Interface variants of a nanobody against a bacterial DUF1905 domain-containing protein

Target, a DUF1905 domain-containing protein: MDPDQEYSFKAELWRSGAAQASWYFLTVPLEISQQIRFMAGKTRGFGSIRVRATVRKSRWNTSLFPDKASGCYFLPVKADVRRAQAIREGDSVSVDLKIG

Starting nanobody: EVQLVESGGGVVQPGGSLRLSCAASGFTVGDSDMYWYRQAAGIERELIAAITFDGYIQYVDSVKGRFTISRDNSENTMYLQMNSLRAEDTGLYYCARGNFGSGPLGLAGDLIWGQGTLVTVSS

Backbone model:
Amino acid sequence: MDPDQEYSFKAELWRSGAAQASWYFLTVPLEISQQIRFMAGKTRGFGSIRVRATVRKSRWNTSLFPDKASGCYFLPVKADVRRAQAIREGDSVSVDLKIG
Amino acid sequence: EVQLVESGGGVVQPGGSLRLSCAASGFTVGDSDMYWYRQAAGIERELIAAITFDGYIQYVDSVKGRFTISRDNSENTMYLQMNSLRAEDTGLYYCARGNFGSGPLGLAGDLIWGQGTLVTVSS
Repeated sequence: MDPDQEYSFKAELWRSGAAQASWYFLTVPLEISQQIRFMAGKTRGFGSIRVRATVRKSRWNTSLFPDKASGCYFLPVKADVRRAQAIREGDSVSVDLKIG
Repeated sequence: EVQLVESGGGVVQPGGSLRLSCAASGFTVGDSDMYWYRQAAGIERELIAAITFDGYIQYVDSVKGRFTISRDNSENTMYLQMNSLRAEDTGLYYCARGNFGSGPLGLAGDLIWGQGTLVTVSS
């Protein structure tokens, strides 16, 4: 039985780049990233994966971005979510992902 | 044979608008994650906008509400509409195509880049 692709994990919020134009990410653990990539199959070009993310009381649609160096996906966490759930750089949060 | 060519940069007064184009060849824009970056003098390139192959769009906070990323698959071109321009928007603007395994950070060095188009916001 192949259930809906749902994953849960805990990750630390980190900030990319310089102060004024920062993106905030949660790293999807490698084992989960490998499972997601395997289930997605091969894709020519850039292989982002559409997801619905849930962190605490916030639920939103976004895309996972692959990172070749780590083999992991990065989940962007927009400012609205960070403000609503009071999460800051360095915080460890639980994440539920639903693929699709 | 993959190429990206940016155009539409120029000199504009504060509060003005410009529309940047990123014409692609050797691949289909609609099948790729595409990015706009900018580089101010003496600063590393910074990601400012992204559009995923399946149409999700994200912006950094400093441009949100002022810039609009879009694409026209029939013209194989991505656009950046820049409104309410400010002096701090001055810089060289690049489009980029994601490669499999490239993150929005560019850490792996795998992005495919254009040559850049200069935007100068001055009175």

The site lay largely on the target's strands, where Trp23, Phe25, Phe65 and Phe74 offered aromatic surface and Arg50 and Thr62 offered polar groups. The starting nanobody met it with framework residues and all three complementarity-determining regions (CDRs), with CDR3 pairing backbone to backbone with the target. Residues are numbered sequentially along each chain, not by an antibody scheme. All structures and outcomes were predicted computationally, and none was tested by experiment.

The starting nanobody served as the first working design, the best so far, and against it Y56D ranked far lower. In CDR2, Tyr56 had hydrogen-bonded to target Arg50 and rested against Arg50, Asn61 and Thr62. With aspartate, no reliable binding pose emerged. A negative charge near the arginine apparently could not replace the ring's broad packing surface.

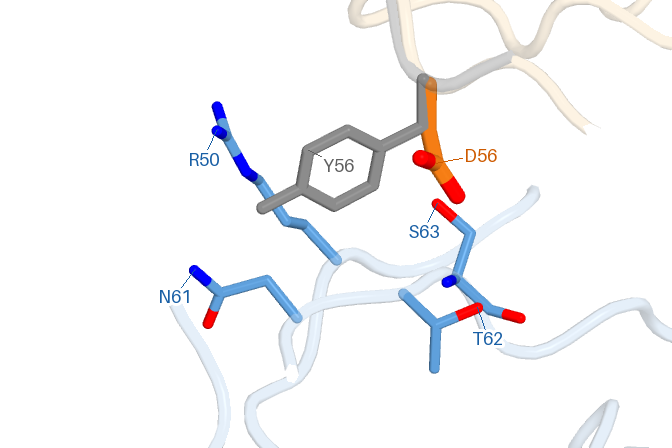
Y56D laid onto the earlier pose near target Arg50, Asn61 and Thr62, with the old side chain gray, the new one orange and target residues blue. Each close-up shows one of several predicted models, with close polar atoms joined by dashes; only those that persist from model to model count as bonds in the text.

F53H had a strongly negative predicted effect. Phe53 of CDR2 had lain against target Ser48, and the histidine variant could not be placed with confidence. Histidine keeps a flat ring but is smaller and more polar, which suggested that nonpolar character mattered here.

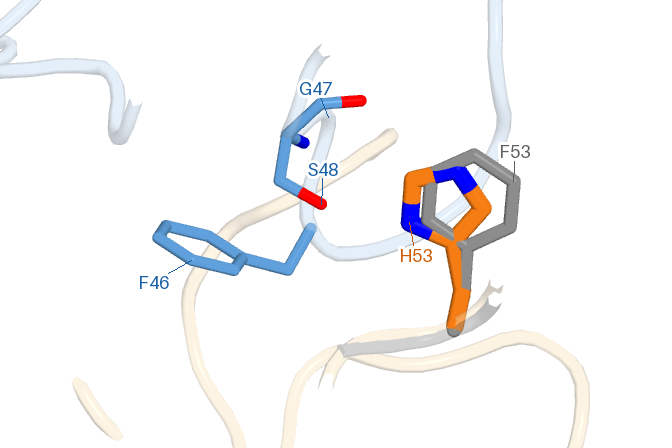
F53H overlaid on the earlier pose beside target Phe46, Gly47 and Ser48.

D33L+A50V+F53A ranked far below the working design. Asp33 of CDR1 had contacted target Phe46 and hydrogen-bonded to both the backbone and side chain of target Ser48. Binder Phe53 had met the same serine, while binder Ala50 only grazed target Trp23. The variant had no dependable pose. Removing partners of Ser48 was a plausible cause, but the three swaps could not be separated.

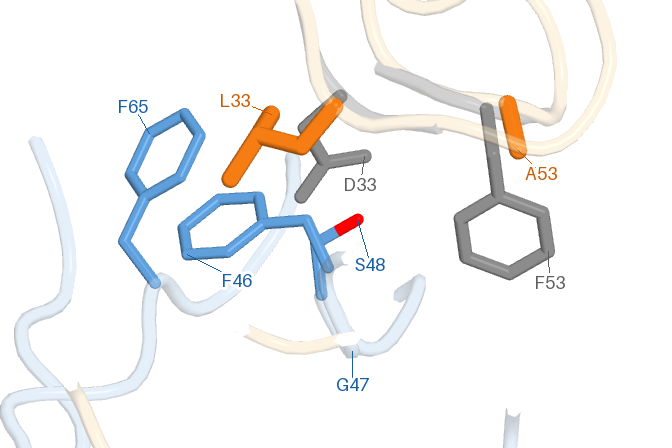
D33L and F53A on the earlier pose, with target Phe46, Ser48 and Phe65.

For S102R, in CDR3, the predicted effect was large and negative. Ser102 had only brushed target Phe46, Pro66 and Lys68, yet arginine left the complex without a credible arrangement. Such faint contacts did not explain the drop, though a long, charged side chain may have disturbed the loop's fit.

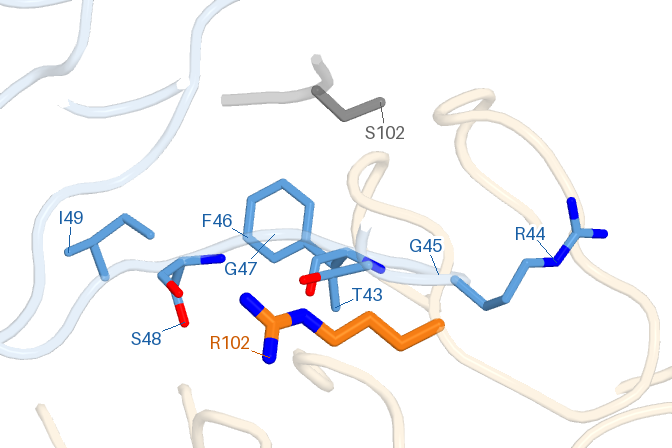
S102R superimposed on the earlier pose along target residues Thr43 to Ile49.

The conservative swap D33E ranked much lower. Glutamate retained the charge of binder Asp33, but no reliable pose was found. Its extra methylene probably carried the carboxylate beyond the position needed to hydrogen-bond with target Ser48.

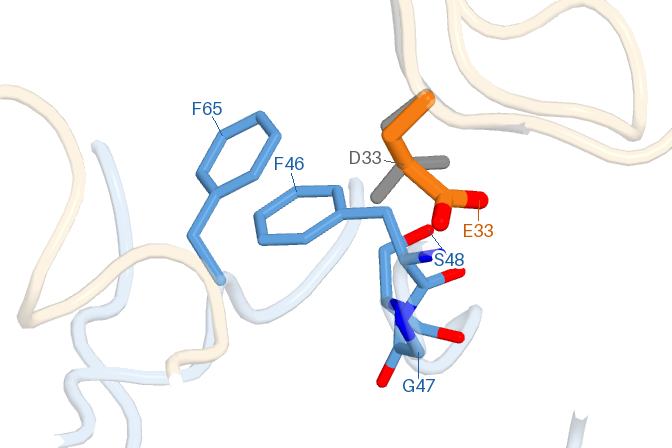
D33E laid onto the earlier pose near target Phe46, Ser48 and Phe65.

G103K produced a sharply negative predicted effect. Gly103 of CDR3 had formed a main-chain hydrogen bond with the backbone of target Pro66, and the lysine variant's placement was uncertain. Glycine permits close approach and unusual backbone angles, either of which this pairing may have required.

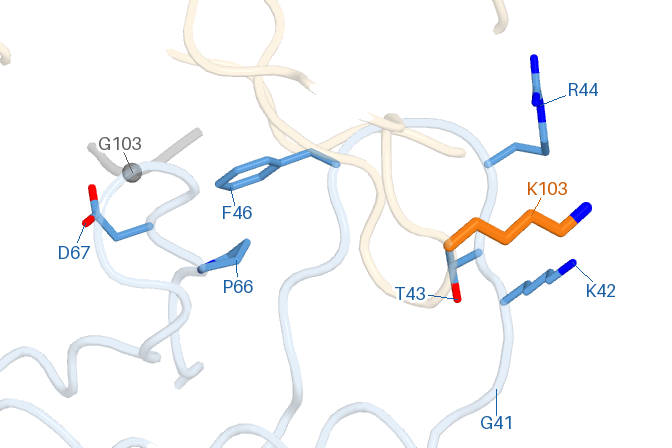
G103K on the earlier pose, with target Arg44, Phe46, Pro66 and Asp67.

With S102D, the nanobody ranked far lower. The light contacts of binder Ser102 with target Phe46, Pro66 and Lys68 gave way to an unresolved binding pose. Since both charges had fared badly here, the loop seemed to prefer a small, neutral residue.

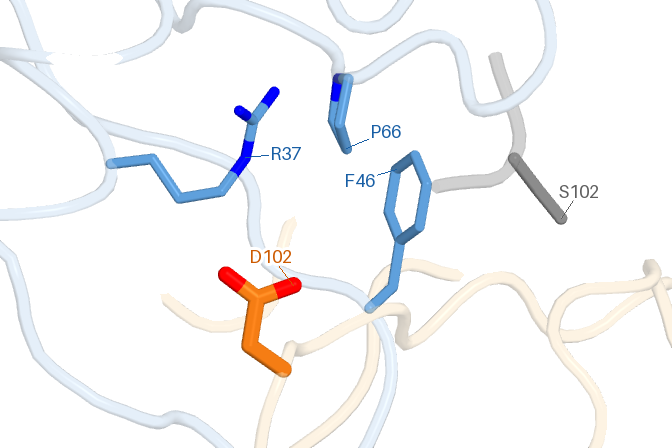
S102D overlaid on the earlier pose near target Arg37, Phe46 and Pro66.

The predicted effect of Y56T was strongly negative. No trustworthy pose remained once the binder's ring was withdrawn from target Arg50, Asn61 and Thr62. Threonine, like aspartate, is short and polar, and likely offered too little nonpolar surface for this patch.

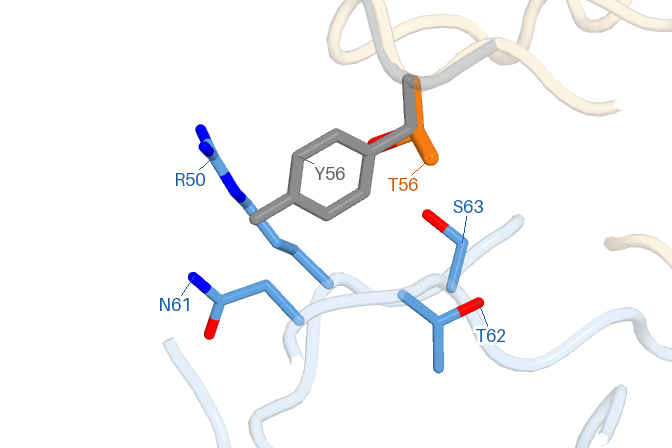
Y56T on the earlier pose beside target Arg50, Asn61, Thr62 and Ser63.

P104F ranked far beneath the working design. Pro104 of CDR3 had sat against target Phe65, and the variant could not be positioned reliably. Phenylalanine is also nonpolar, so proline's compact shape or its restraint on the backbone was probably what counted.

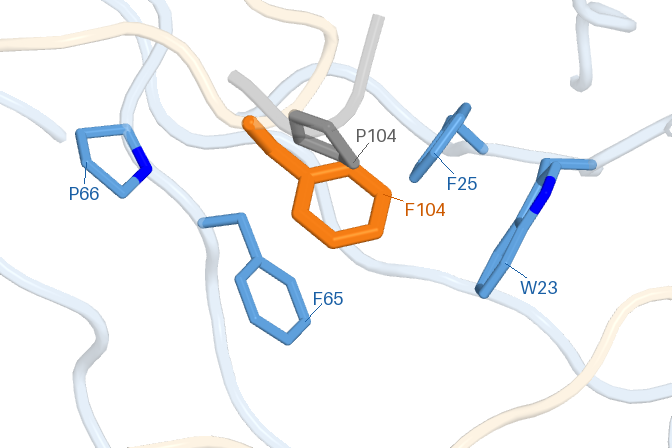
P104F with target Trp23, Phe25, Phe65 and Pro66.

F53L+F100D+L105T ranked higher and became the working design. Binder Leu53 lay against target Arg44, where phenylalanine had met Ser48. Binder Phe100 had paired its backbone with that of target Gly45, whereas Asp100 contacted target Phe46 and hydrogen-bonded to its backbone. Binder Thr105 kept leucine's contacts with target Trp14, Phe25 and Phe74, but not Ser16.

Other CDR2 residues changed partners too. Asp54 gained a salt bridge with target Arg44. Tyr56 left target Asn61, contacted Ser63 and hydrogen-bonded to Thr62, while binder Gln58 lost its own bond to that threonine. Engaging Arg44 through both packing and charge may have helped, but no single swap could be credited.

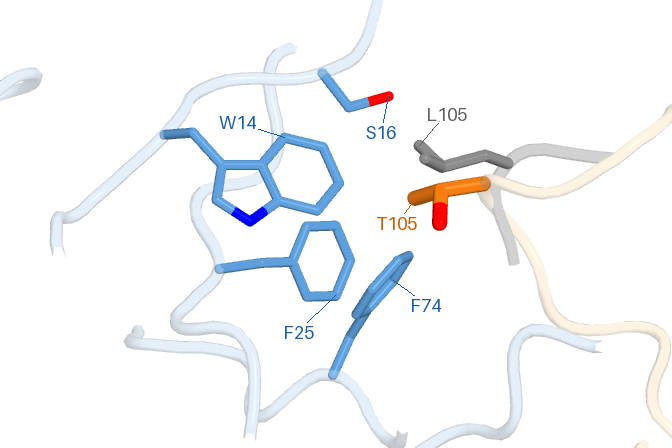
L105T with target Trp14, Ser16, Phe25 and Phe74.

On this background, Y56I had a positive predicted effect and was carried forward. Binder Tyr56 had hydrogen-bonded to target Thr62 and touched Thr62, Ser63 and Phe65; isoleucine settled against target Arg50 and Thr62. Binder Gln58 regained its bond to Thr62 and reached Phe65, and framework Asp61 formed a salt bridge with target Arg82. Taken with the aspartate and threonine results, this suggested that position 56 needed nonpolar bulk more than a hydroxyl, although those swaps had been made in the starting design.

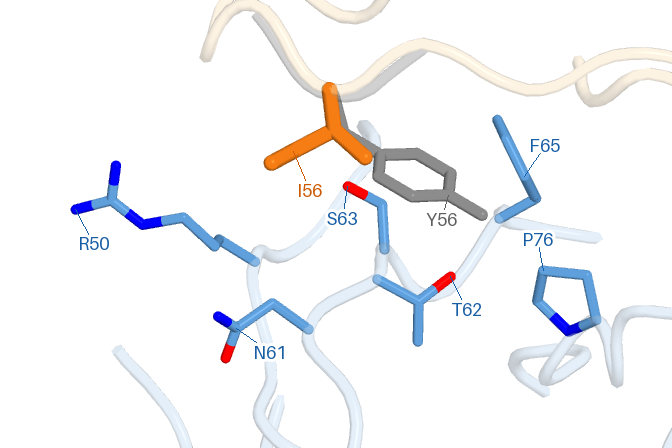
Y56I with target Arg50, Thr62, Ser63 and Phe65.

D100L+S102N+G106E, all in CDR3, ranked much lower. Leu100 rested on target Phe46 but lacked aspartate's hydrogen bond to its backbone. Asn102 contacted target Lys68, where serine had skimmed Phe46 and Pro66. Glu106 hydrogen-bonded to the Lys68 backbone but pressed its negative charge close to target Asp67, which glycine had scarcely reached. Binder Thr105 also lost contact with target Trp14. Charge repulsion and the missing bond to Phe46 were both possible causes, and neither was isolated.

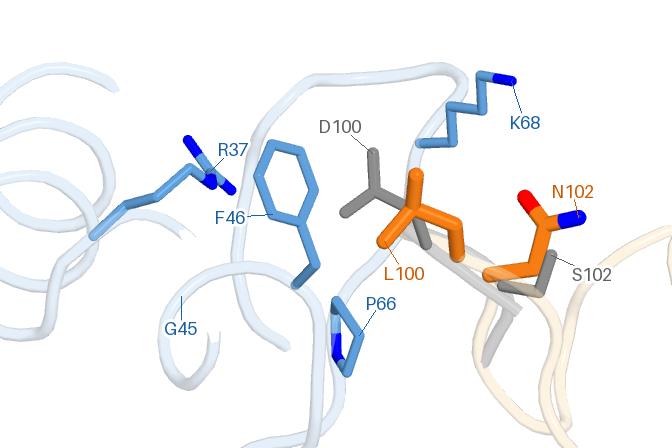
D100L and S102N with target Gly45, Phe46, Pro66 and Lys68.

T52I carried a large negative predicted effect. Thr52 of CDR2 had fitted against target Ser48 and Phe65, and isoleucine yielded no convincing pose. Both side chains branch near the backbone, so the added bulk or the missing hydroxyl was the likelier problem.

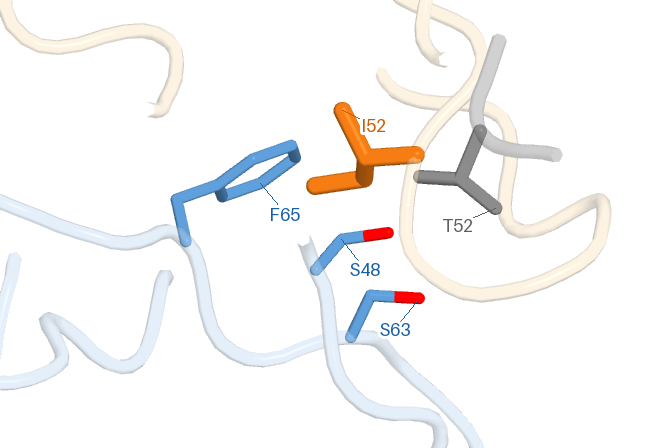
T52I laid onto the earlier pose near target Ser48, Ser63 and Phe65.

The G101S variant ranked lower. Gly101 of CDR3 had made backbone-to-backbone hydrogen bonds with target Phe46 and Lys68. Serine kept the bond to Lys68 and leaned on that residue, but lost the bond to Phe46, as did binder Asp100. Binder Gln58 also parted from target Phe65, and binder Thr105 from target Trp14. The small added side chain appeared to shift the loop with little in return.

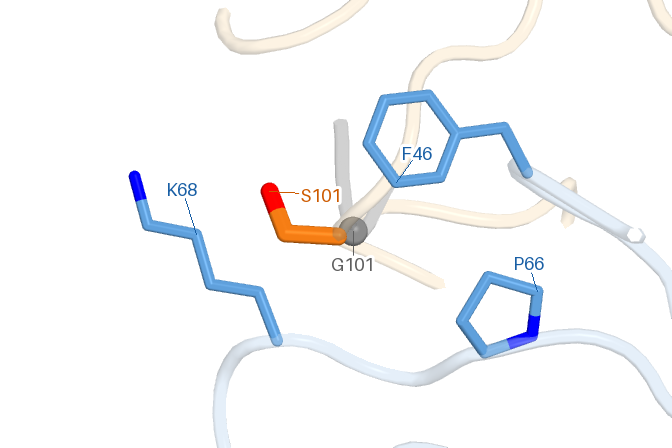
G101S with target Phe46, Pro66 and Lys68.

For P104E, the predicted effect was strongly negative. The variant had no well-defined pose. Glutamate would put a charge where binder Pro104 had met the ring of target Phe65 and would loosen the backbone, consistent with the preference for proline inferred from the phenylalanine swap.

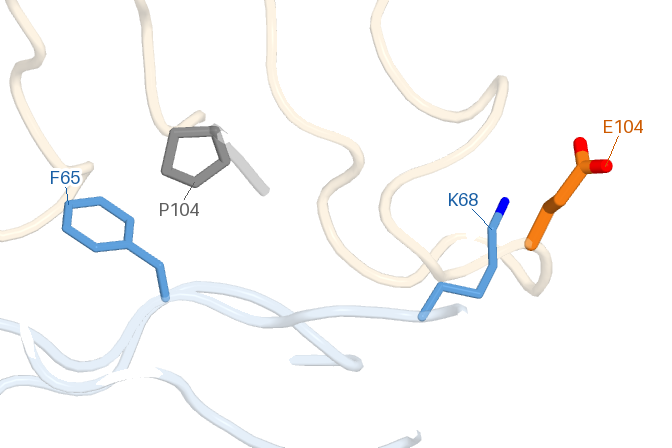
P104E overlaid on the earlier pose beside target Phe65 and Lys68.

D33L, this time alone, ranked far lower. Leucine resembles aspartate in shape, but its side chain cannot make the hydrogen bonds from binder position 33 to target Ser48, and the complex was not predicted with confidence. Together with the glutamate result, this pointed to a need for both polarity and short reach.

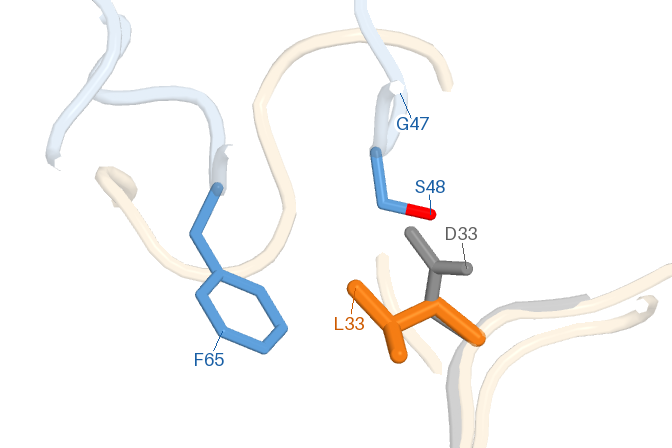
D33L on the earlier pose, with target Gly47, Ser48 and Phe65.

Q58L ranked higher and was taken into the working design. Gln58 of CDR2 had contacted target Trp23 and Phe65 and hydrogen-bonded to target Thr62. Leucine gave up that bond, kept both aromatic contacts and added target Pro76. Elsewhere, binder Asp100 lost its bond to the target's Phe46 backbone, and binder Thr105 no longer touched target Trp14. A better match to this hydrophobic patch seemingly outweighed those losses.

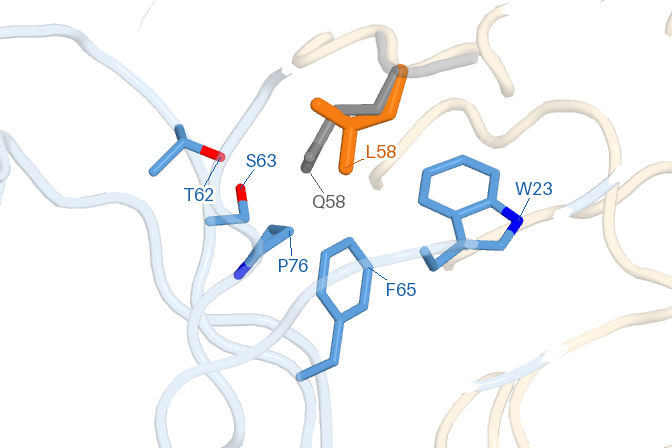
Q58L with target Trp23, Thr62, Phe65 and Pro76.

The predicted effect of G101W was roughly neutral, and the working design kept glycine. In place of glycine's backbone bonds with target Phe46 and Lys68, Trp101 paired with the backbone of target Pro66 and Asp67 and laid its ring on target Phe25 and Phe65. The rest of CDR3 rearranged. Binder Asp100 met target Lys68, binder Ser102 hydrogen-bonded to target Asp67, and binder Pro104 moved from target Phe65 to Ser16. Binder Gly103 lost its bond to target Pro66, and binder Thr105 left target Phe25. Unlike serine, tryptophan appeared to supply enough new contact to offset what it displaced.

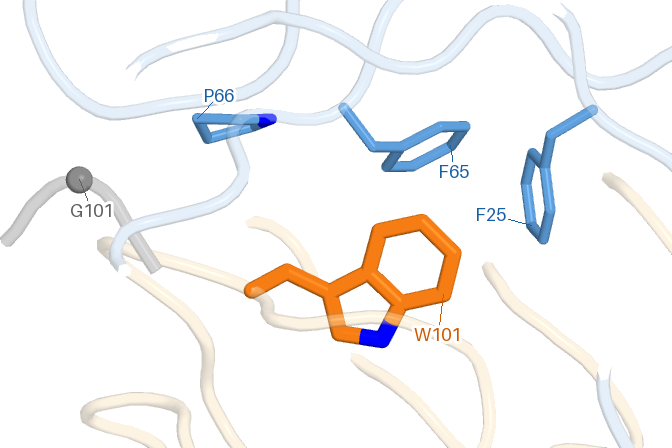
G101W with the old binder laid onto the new pose, near target Phe25, Phe65 and Pro66.

The best design overall carried F53L+Y56I+Q58L+F100D+L105T. It ranked far higher than the starting nanobody, and its interface was predicted with confidence.

Final nanobody: EVQLVESGGGVVQPGGSLRLSCAASGFTVGDSDMYWYRQAAGIERELIAAITLDGIILYVDSVKGRFTISRDNSENTMYLQMNSLRAEDTGLYYCARGNDGSGPTGLAGDLIWGQGTLVTVSS

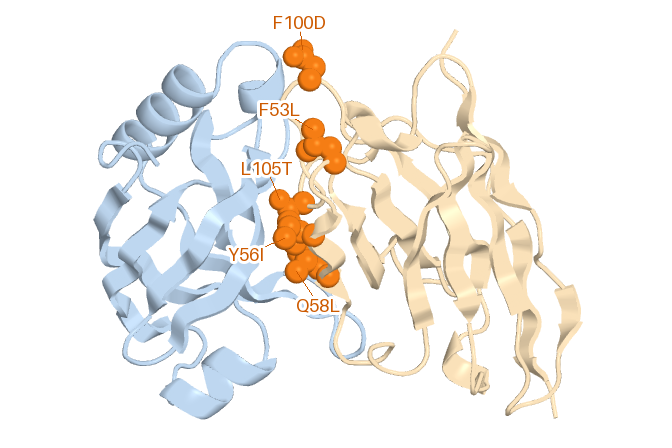
The whole final complex, with the target pale blue, the binder pale orange and side chains that differ from the start as orange spheres.

Overall, the predictions favored a binder that covered the target's aromatic strand surface with nonpolar side chains. Binder Leu58 lay on target Trp23, Phe65 and Pro76, supported by framework Leu47 and Val60 on Trp23 and by binder Tyr35 and Pro104 on Phe65. Isoleucine was preferred at binder position 56, against target Arg50 and Thr62. Binder Leu53, Asp100 and Thr105 were favored as a set, with Leu53 on target Arg44 and Thr105 on target Phe25 and Phe74.

The favored polar contacts were a short aspartate at binder position 33 for target Ser48, and salt bridges from binder Asp54 and Asp61 to target Arg44 and Arg82, respectively. Glycines at binder positions 101 and 103 let CDR3 pair with the target backbone, although tryptophan at 101 offered a comparable alternative. The predictions argued against short polar residues at binder position 56, histidine at 53, isoleucine at 52, a longer or nonpolar residue at 33, serine at 101, charged residues at 102 to 104, and phenylalanine in place of Pro104. Less certainly, they also disfavored an acidic side chain beside target Asp67.